Residue replacements in a minibinder against a PilZ domain-containing protein

The target is a PilZ domain-containing protein from Alphaproteobacteria.

Target sequence: MVSEGVRTVLSSMRKHNRRTMVQPAVLGIGSFDFECTAYDVSLGGIRIKADLPVERNASVYVQMRHRLRQNAKVVWAADGFMGLRFIDPPEKVKMGLGSLSNGLN

Starting binder sequence: MSEKQIYYYFLYTHVKKVKDSKGRPRLRIRVSLHRIPIDKETGKRKFDEMELIDILNVLVPEDTSKKKVRQIASNFRNELNEVINLLKKQ

Co-folded model of the target and the binder:
């Protein structure tokens, strides 16, 4: 019988497609909210433009259109952009993105 | 006896269309001053301990020129940089 750990590893090997967009977003850092702009999104991550002094592995959240906050980690930051990896499961990410998640897998 | 805490200071500028108390469209020009403690041992910023130190803001007519908006924001940033300098002298 295949163990639960093996099934989790196998399901995590799927790639997430991405959607290019320009949408307002809220980036949360250290209990403060900063309005910013999101440029592309997948169920695994999101690219944000905000001139903020974040560092790799910083814990943040992203909120779109007053929906649920999505927990994330900073993966990279350069030239006023940052790449974030969602740490929430894809189902919760879909709820936070709403219609922006249409066609994402 | 106690060691002086080292901080990273930054300013955040935000201009947003809002409505005033009478529902009239306005631009809110806001600059906030934040600081983040730095761990002396690692040099890393402690983002969970970020502090809001000060805010300057004003409402202006929605049709205020972009040049005027930038000047107001620049003036706010200059004022808050003076606050940073005073805090660093302590």
């Amino acid at each position: 019988m295949v163990s639960e750990g093996v099934r989790t590893v196998l399901s995590s090997m799927r790639k997430h497609n991405r959607r290019t967009m320009v949408q307002p977003a809220v980036l949360g850092i250290g209990s403060f909210d900063f309005e910013c702009t999101a440029y592309d999104v997948s169920l695994g991550g999101i690219r944000i433009k905000a001139d903020l002094p974040v560092e790799r592995n910083a814990s943040v959240y992203v909120q779109m259109r007053h929906r649920l906050r999505q927990n994330a980690k900073v993966v990279w930051a350069a030239d006023g952009f940052m790449g974030l990896r969602f740490i929430d499961p894809p189902e919760k990410v879909k709820m936070g993105l709403g219609s922006l998640s249409n066609g994402l897998n | 006896m106690s060691e002086k805490q080292i901080y990273y200071y930054f300013l955040y500028t935000h201009v947003k269309k809002v409505k005033d108390s009478k529902g009239r469209p306005r631009l809110r020009i806001r600059v906030s001053l934040h600081r983040i403690p730095i761990d002396k041992e690692t040099g890393k910023r402690k983002f969970d301990e970020m502090e809001l130190i000060d805010i300057l803001n004003v409402l202006v007519p929605e049709d205020t020129s972009k040049k005027k908006v930038r000047q107001i924001a620049s003036n706010f940033r200059n004022e808050l940089n003076e606050v940073i300098n005073l805090l660093k002298k302590q």

All structures and outcomes described here are computed predictions, and none has been measured.

1. With the starting design as the baseline, Y8L/Y12I is predicted to destabilize the complex greatly. In the binder's first strand, Tyr8 rests against target Pro53, while Tyr12 lies against target Phe34 and hydrogen-bonds to the backbone of target Glu35. With aliphatic side chains in place of both rings, the model finds no reliable binding arrangement. Lost aromatic surface may be responsible, but neither replacement can be blamed individually. Both are discarded.

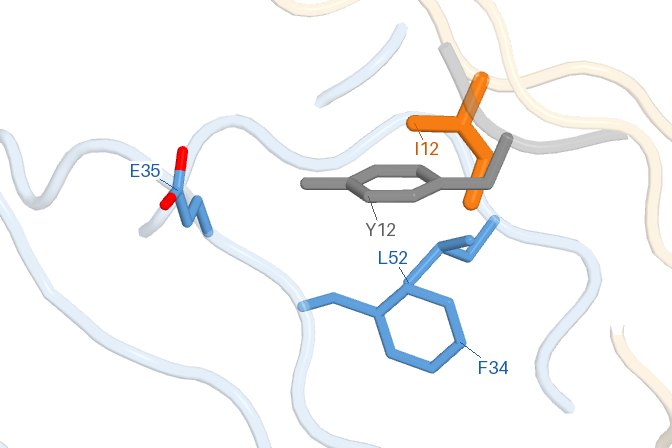
Binder replacement Y12I, with the old side chain in gray, the new one in orange, and target Phe34, Glu35 and Leu52 in blue. Here and below, any dashes link polar atoms that lie close in one sampled model; the text goes by what most predictions agree on, which may be fewer bonds.

2. M50V comes out behind in the prediction. Binder Met50 reaches from a loop to a hydrophobic patch formed by target Ile29, Phe32 and Phe34. Valine is also hydrophobic, but it is shorter and branches close to the backbone, so it probably cannot span the same patch. The variant cannot be placed on the target with confidence, and methionine stays.

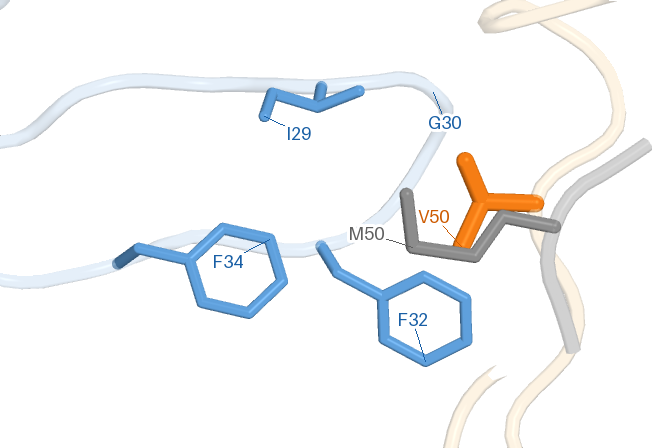
Binder replacement M50V beside target Ile29, Gly30, Phe32 and Phe34.

3. Y8L/F10V/K16E gives a large predicted loss. Along the baseline's first strand, Tyr8 meets target Pro53, Phe10 covers target Phe34, Leu52 and Pro53, and Lys16 forms a salt bridge with target Glu35. The variant shrinks both aromatic side chains and puts a negative charge where it would face another. Either could explain why no dependable complex emerges, and the baseline is unchanged.

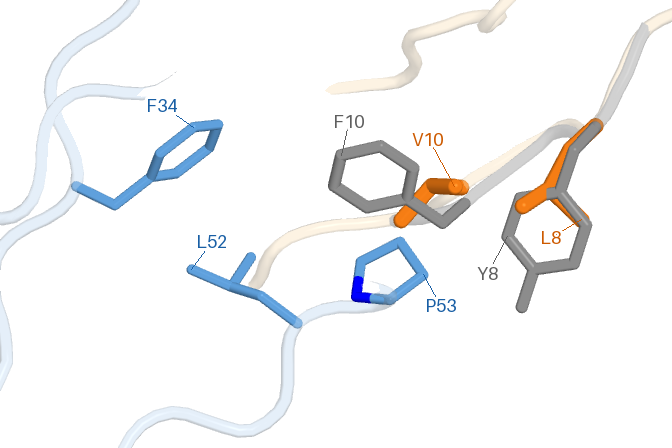
Binder replacements F10V and Y8L, with the variant laid onto the earlier design's pose, near target Phe34, Leu52 and Pro53.

4. By the model, Y8W/K44H is less likely to bind than the baseline. Binder Tyr8 sits against target Pro53, whereas binder Lys44, in a loop, only grazes target Glu55. Tryptophan adds bulk and histidine removes most of a positive charge near an acidic residue, but the variant's placement is too uncertain to show which matters. Neither is kept.

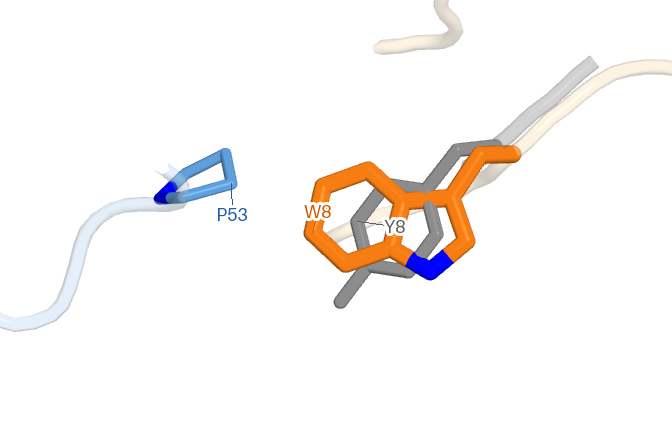
Binder replacement Y8W next to target Pro53.

5. H34F is predicted to stabilize the complex. In the binder's second strand, histidine and phenylalanine both contact target Phe32 and Phe34. The partners are the same, so the likely advantage is chemical: a nonpolar ring suits an aromatic patch better than a ring whose nitrogens need water or hydrogen-bond partners. Binder Arg45 also gains a backbone hydrogen bond to target Glu55. H34F enters the baseline.

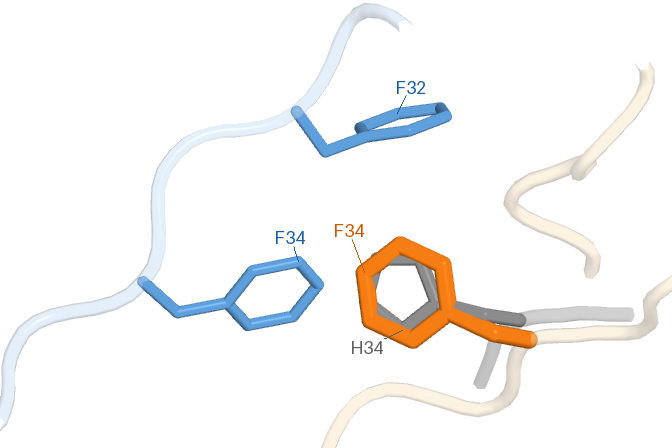
Binder replacement H34F with target Phe32 and Phe34.

6. F47D brings a predicted loss. From a binder loop, Phe47 nestles among target Ile29, Pro53, Val54, Glu55 and Ala58, and aspartate retains only the contact with Ile29. A short, negatively charged side chain seems poorly suited to a largely nonpolar site bordered by a glutamate. Binder Tyr12 picks up target Leu52, but binder Arg45 loses its new backbone hydrogen bond. The baseline keeps Phe47.

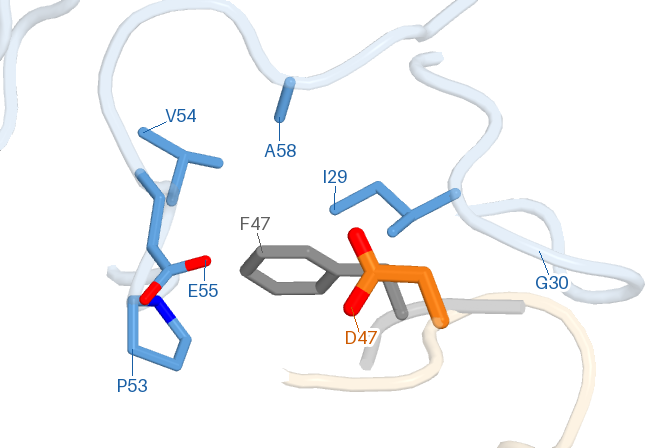
Binder replacement F47D among target Ile29, Gly30, Pro53, Val54, Glu55 and Ala58.

7. The prediction puts Y8Q/F47L behind the baseline. Binder Gln8 only brushes target Pro53, and binder Leu47, like aspartate before it, holds on to target Ile29 alone. Binder Arg45 gains contact with target Pro53. The pattern suggests that position 47 needs the size and shape of a ring as well as hydrophobicity, although Y8Q may share the blame. The pair is dropped.

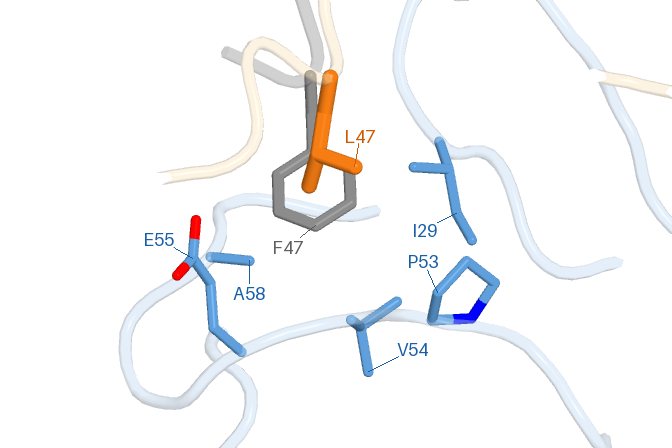
Binder replacement F47L with target Ile29, Pro53, Val54, Glu55 and Ala58.

8. Y12F/I36R is far less likely to bind, by the model. Binder Tyr12, which contacts target Phe34 and hydrogen-bonds to the backbone of target Glu35, loses its hydroxyl. Binder Ile36, a second-strand residue at the fringe of target Pro53, becomes long and charged. No trustworthy arrangement results, so a missing hydrogen bond and an ill-fitting arginine both remain possible causes. The baseline stands.

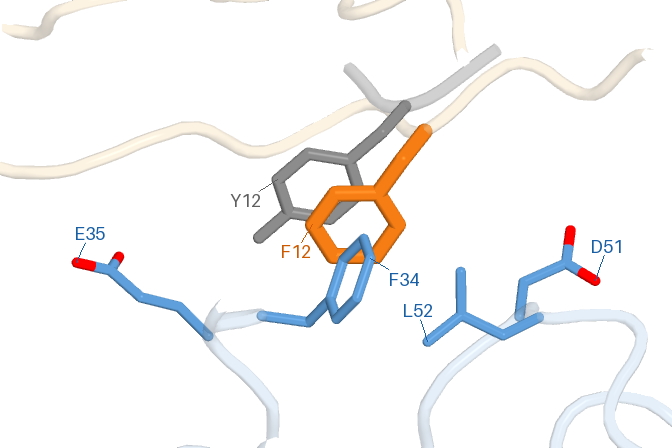
Binder replacement Y12F near target Phe34, Glu35, Asp51 and Leu52.

9. H14N/E79K comes out ahead in the prediction. In the binder's first strand, Asn14 preserves the hydrogen bond that His14 makes to target Glu35, without the ring's packing against that residue. Position 79, on the binder's helix, has no lasting contact with the target as either glutamate or lysine. The contacts do not explain the gain or assign it to either replacement. Both are carried forward.

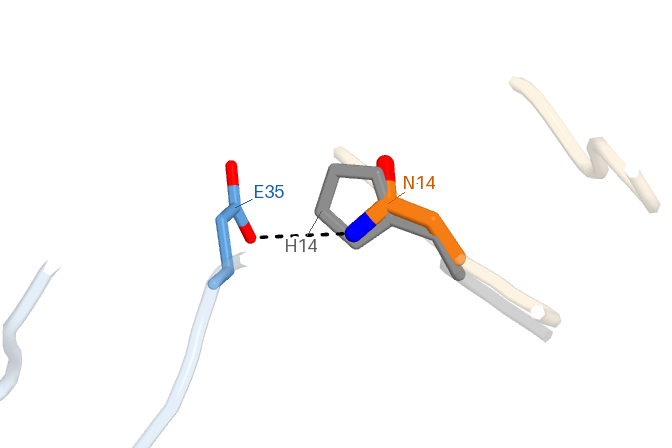
Binder replacement H14N beside target Glu35.

10. A large predicted loss follows from Y12E/K16V/F47M. Binder Glu12 touches target Phe34 and Leu52 but lacks tyrosine's hydrogen bond to the target backbone. Binder Val16 meets target Glu35 without a salt bridge, and binder Met47 merely skims target Ile29 and Pro53. Elsewhere, binder Arg45 loses its salt bridge with target Glu55, while binder Phe10 and Met50 part from target Phe34 and Ile29, respectively. Charge pairing and packing both suffer, which plausibly accounts for the size of the loss. None of the replacements is retained.

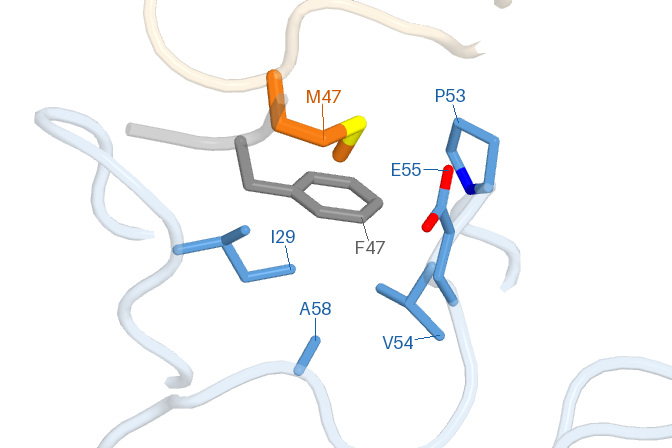
Binder replacement F47M among target Ile29, Pro53, Val54, Glu55 and Ala58.

11. Y8F/M50Y is predicted to destabilize the complex severely. Locally little seems amiss: binder Phe8 still meets target Pro53, and binder Tyr50 keeps methionine's partners while adding a hydrogen bond to the backbone of target Pro53. However, binder Arg45 loses its own bond to that backbone, and binder Phe10 and Phe47 lose target Phe34 and Ala58, respectively, though binder Tyr12 gains target Leu52. A bulky ring at position 50 may displace its neighbors, but this round does not isolate that effect. The variant is set aside.

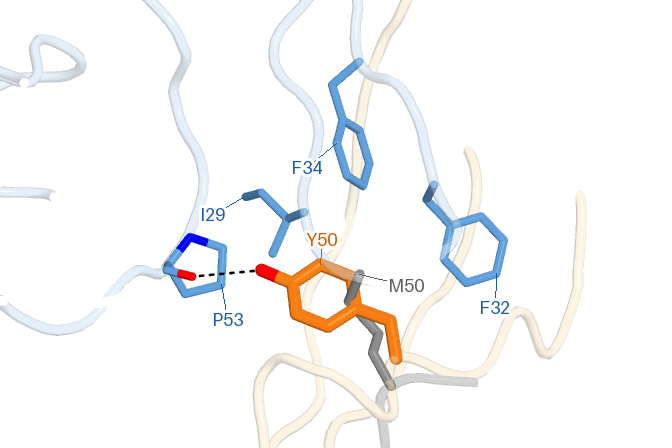
Binder replacement M50Y with target Ile29, Phe32, Phe34 and Pro53.

12. N57R leaves the prediction essentially level. This position in the binder's third strand makes no persistent contact with the target before or after, so the added charge apparently has no partner there. The baseline keeps Asn57.

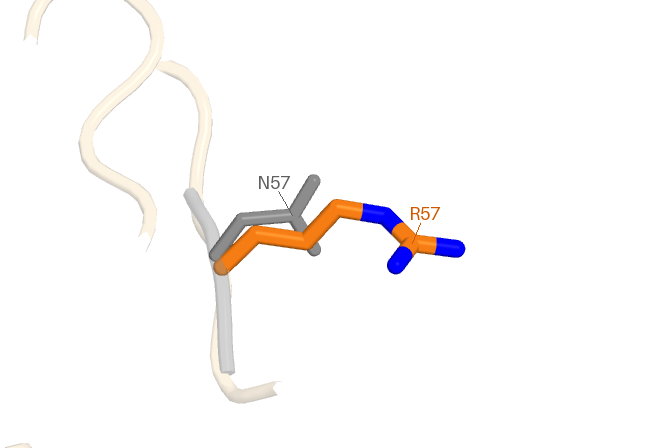
Binder replacement N57R, with no target residue close enough to be drawn.

13. Y8E/F10I/F47P falls far behind in the prediction. Binder Tyr8, Phe10 and Phe47 all bear on target Pro53 in the baseline, with Phe10 also reaching target Phe34 and Phe47 extending to target Ile29 and nearby residues. Removing these rings together strips away much nonpolar surface, and proline may also reshape the loop. The model settles on no convincing complex, and the baseline remains.

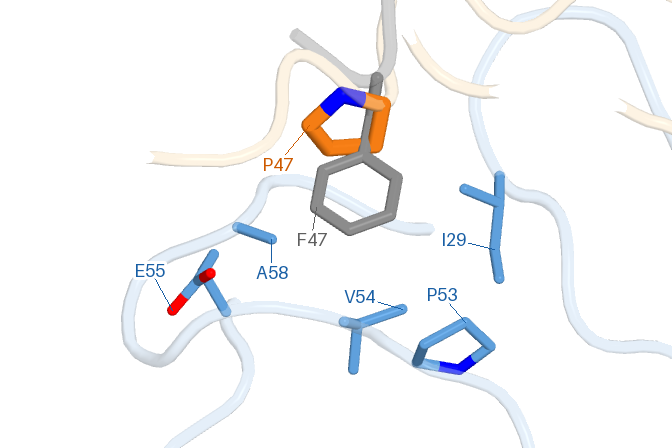
Binder replacement F47P near target Ile29, Pro53, Val54, Glu55 and Ala58.

14. Y8H/E41K/L86K yields a predicted gain. Binder His8 touches target Pro53 more lightly than tyrosine does, and binder positions 41, in a loop, and 86, in the helix, have no sustained target contact in either form. Other contacts shift: binder Phe10 gains target Leu52, and binder Tyr12 gains target Ala50 and Asp51. Meanwhile binder Asn14 gives up a hydrogen bond to target Glu35, and binder Arg45 gives up those to target Pro53 and Glu55. Broader aromatic packing may outweigh these bonds, but no single replacement can take the credit. All three join the baseline.

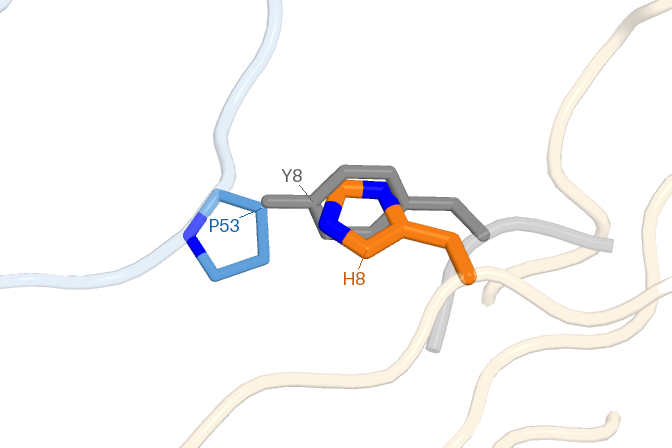
Binder replacement Y8H next to target Pro53.

15. With D54S, the design is about as likely to bind as the baseline, by the model. Neither aspartate nor serine at this position in the binder's third strand steadily engages the target. Binder Met50 picks up contact with target Ile29, with no evident benefit, and the replacement is not adopted.

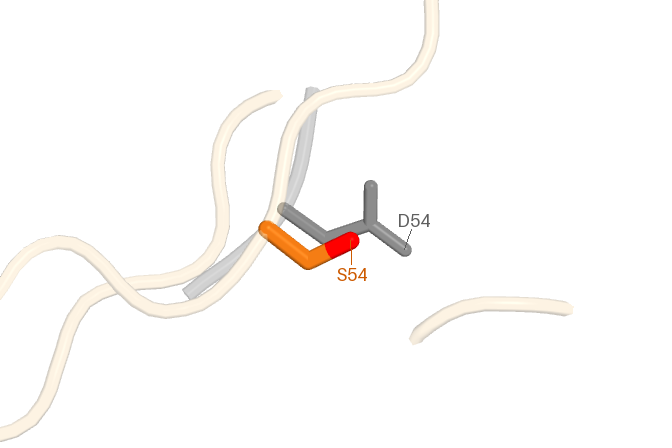
Binder replacement D54S, with no target residue near enough to appear.

16. The model places N14I/R45P/F47H far behind. Binder Ile14 still touches target Glu35 but lacks the hydrogen bond that Asn14 now makes to that residue's backbone. In the binder's loop, Pro45 lies against target Glu55 without arginine's salt bridge. Binder His47 contacts target Ile29 and Val54 and hydrogen-bonds to the backbone of target Pro53, whereas Phe47 presses against target Ile29, Pro53 and Glu55. Binder His8 and Met50 gain some packing, but binder Tyr12 loses target Ala50, Asp51 and Leu52. The new contacts apparently do not repay those lost, so the baseline is retained.

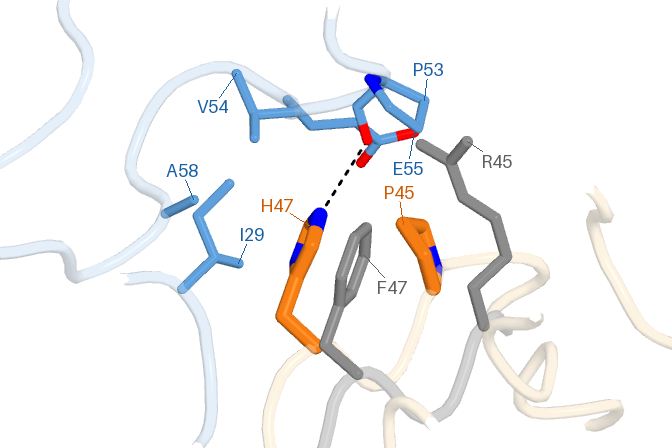
Binder replacements F47H and R45P with target Ile29, Pro53, Val54, Glu55 and Ala58.

17. F47P/M50L/E51K produces a large predicted loss. Binder Pro47 makes only glancing contact with target Ile29, Gly30 and Ala58. Binder Leu50 covers target Ile29, Phe32 and Phe34, and binder position 51, in the third strand, stays at the edge of target Phe32. Binder His8, Asn14 and Arg45 gain contacts, but binder Tyr12 again withdraws from target Ala50, Asp51 and Leu52. Loss of the ring at position 47 is a plausible cause, although it is not tested alone here. The variant is discarded.

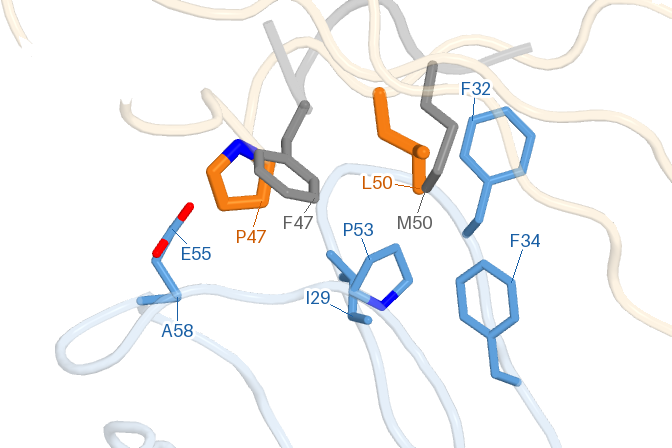
Binder replacements M50L and F47P among target Ile29, Phe32, Phe34, Pro53, Glu55 and Ala58.

The best design overall is the baseline established in round 14. It carries Y8H/H14N/H34F/E41K/E79K/L86K, has a confidently modelled interface, and comes out far ahead of the starting design in the prediction.

Final binder sequence: MSEKQIYHYFLYTNVKKVKDSKGRPRLRIRVSLFRIPIDKKTGKRKFDEMELIDILNVLVPEDTSKKKVRQIASNFRNKLNEVINKLKKQ

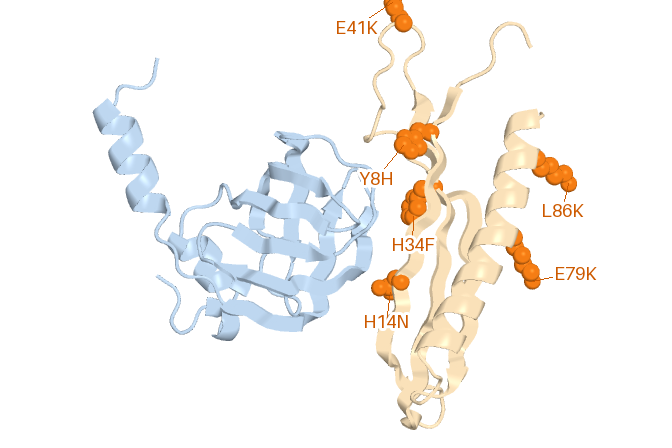
The whole final complex, with the target in pale blue, the binder in pale orange, and the side chains that differ from the start as orange spheres.

Against this target, the predictions favor a hydrophobic, largely aromatic binding face. Binder Phe34, Met50 and Leu52 cover the patch around target Phe32 and Phe34. Phenylalanine in place of histidine at binder position 34 is the only predicted gain traced to a single replacement, and methionine is preferred to valine at position 50. Binder Phe10 and Phe47 cover the target loop around Pro53, with Phe47 also reaching target Ile29. Binder Tyr12 spans target Phe34 and Ala50 through Leu52 while hydrogen-bonding to the backbone of target Glu35. Every variant that replaces binder Phe10, Tyr12 or Phe47 falls behind, although only F47D tests such a change alone.

Around this face, the predictions favor positive side chains opposite the target's glutamates: binder Lys16 and Arg28 pair with target Glu35, and binder Arg45 with target Glu55. Binder position 14 accommodates a small hydrogen-bonding side chain, and position 8 accommodates histidine. Both arrive alongside lysines away from the interface, so their separate contributions are unknown. The changes to avoid, by the model, are shrinking the central aromatic side chains or making them charged, shortening position 50 to valine, and giving up salt bridges along with packing. A new hydrogen bond is no assurance of a predicted gain when neighboring residues lose their contacts.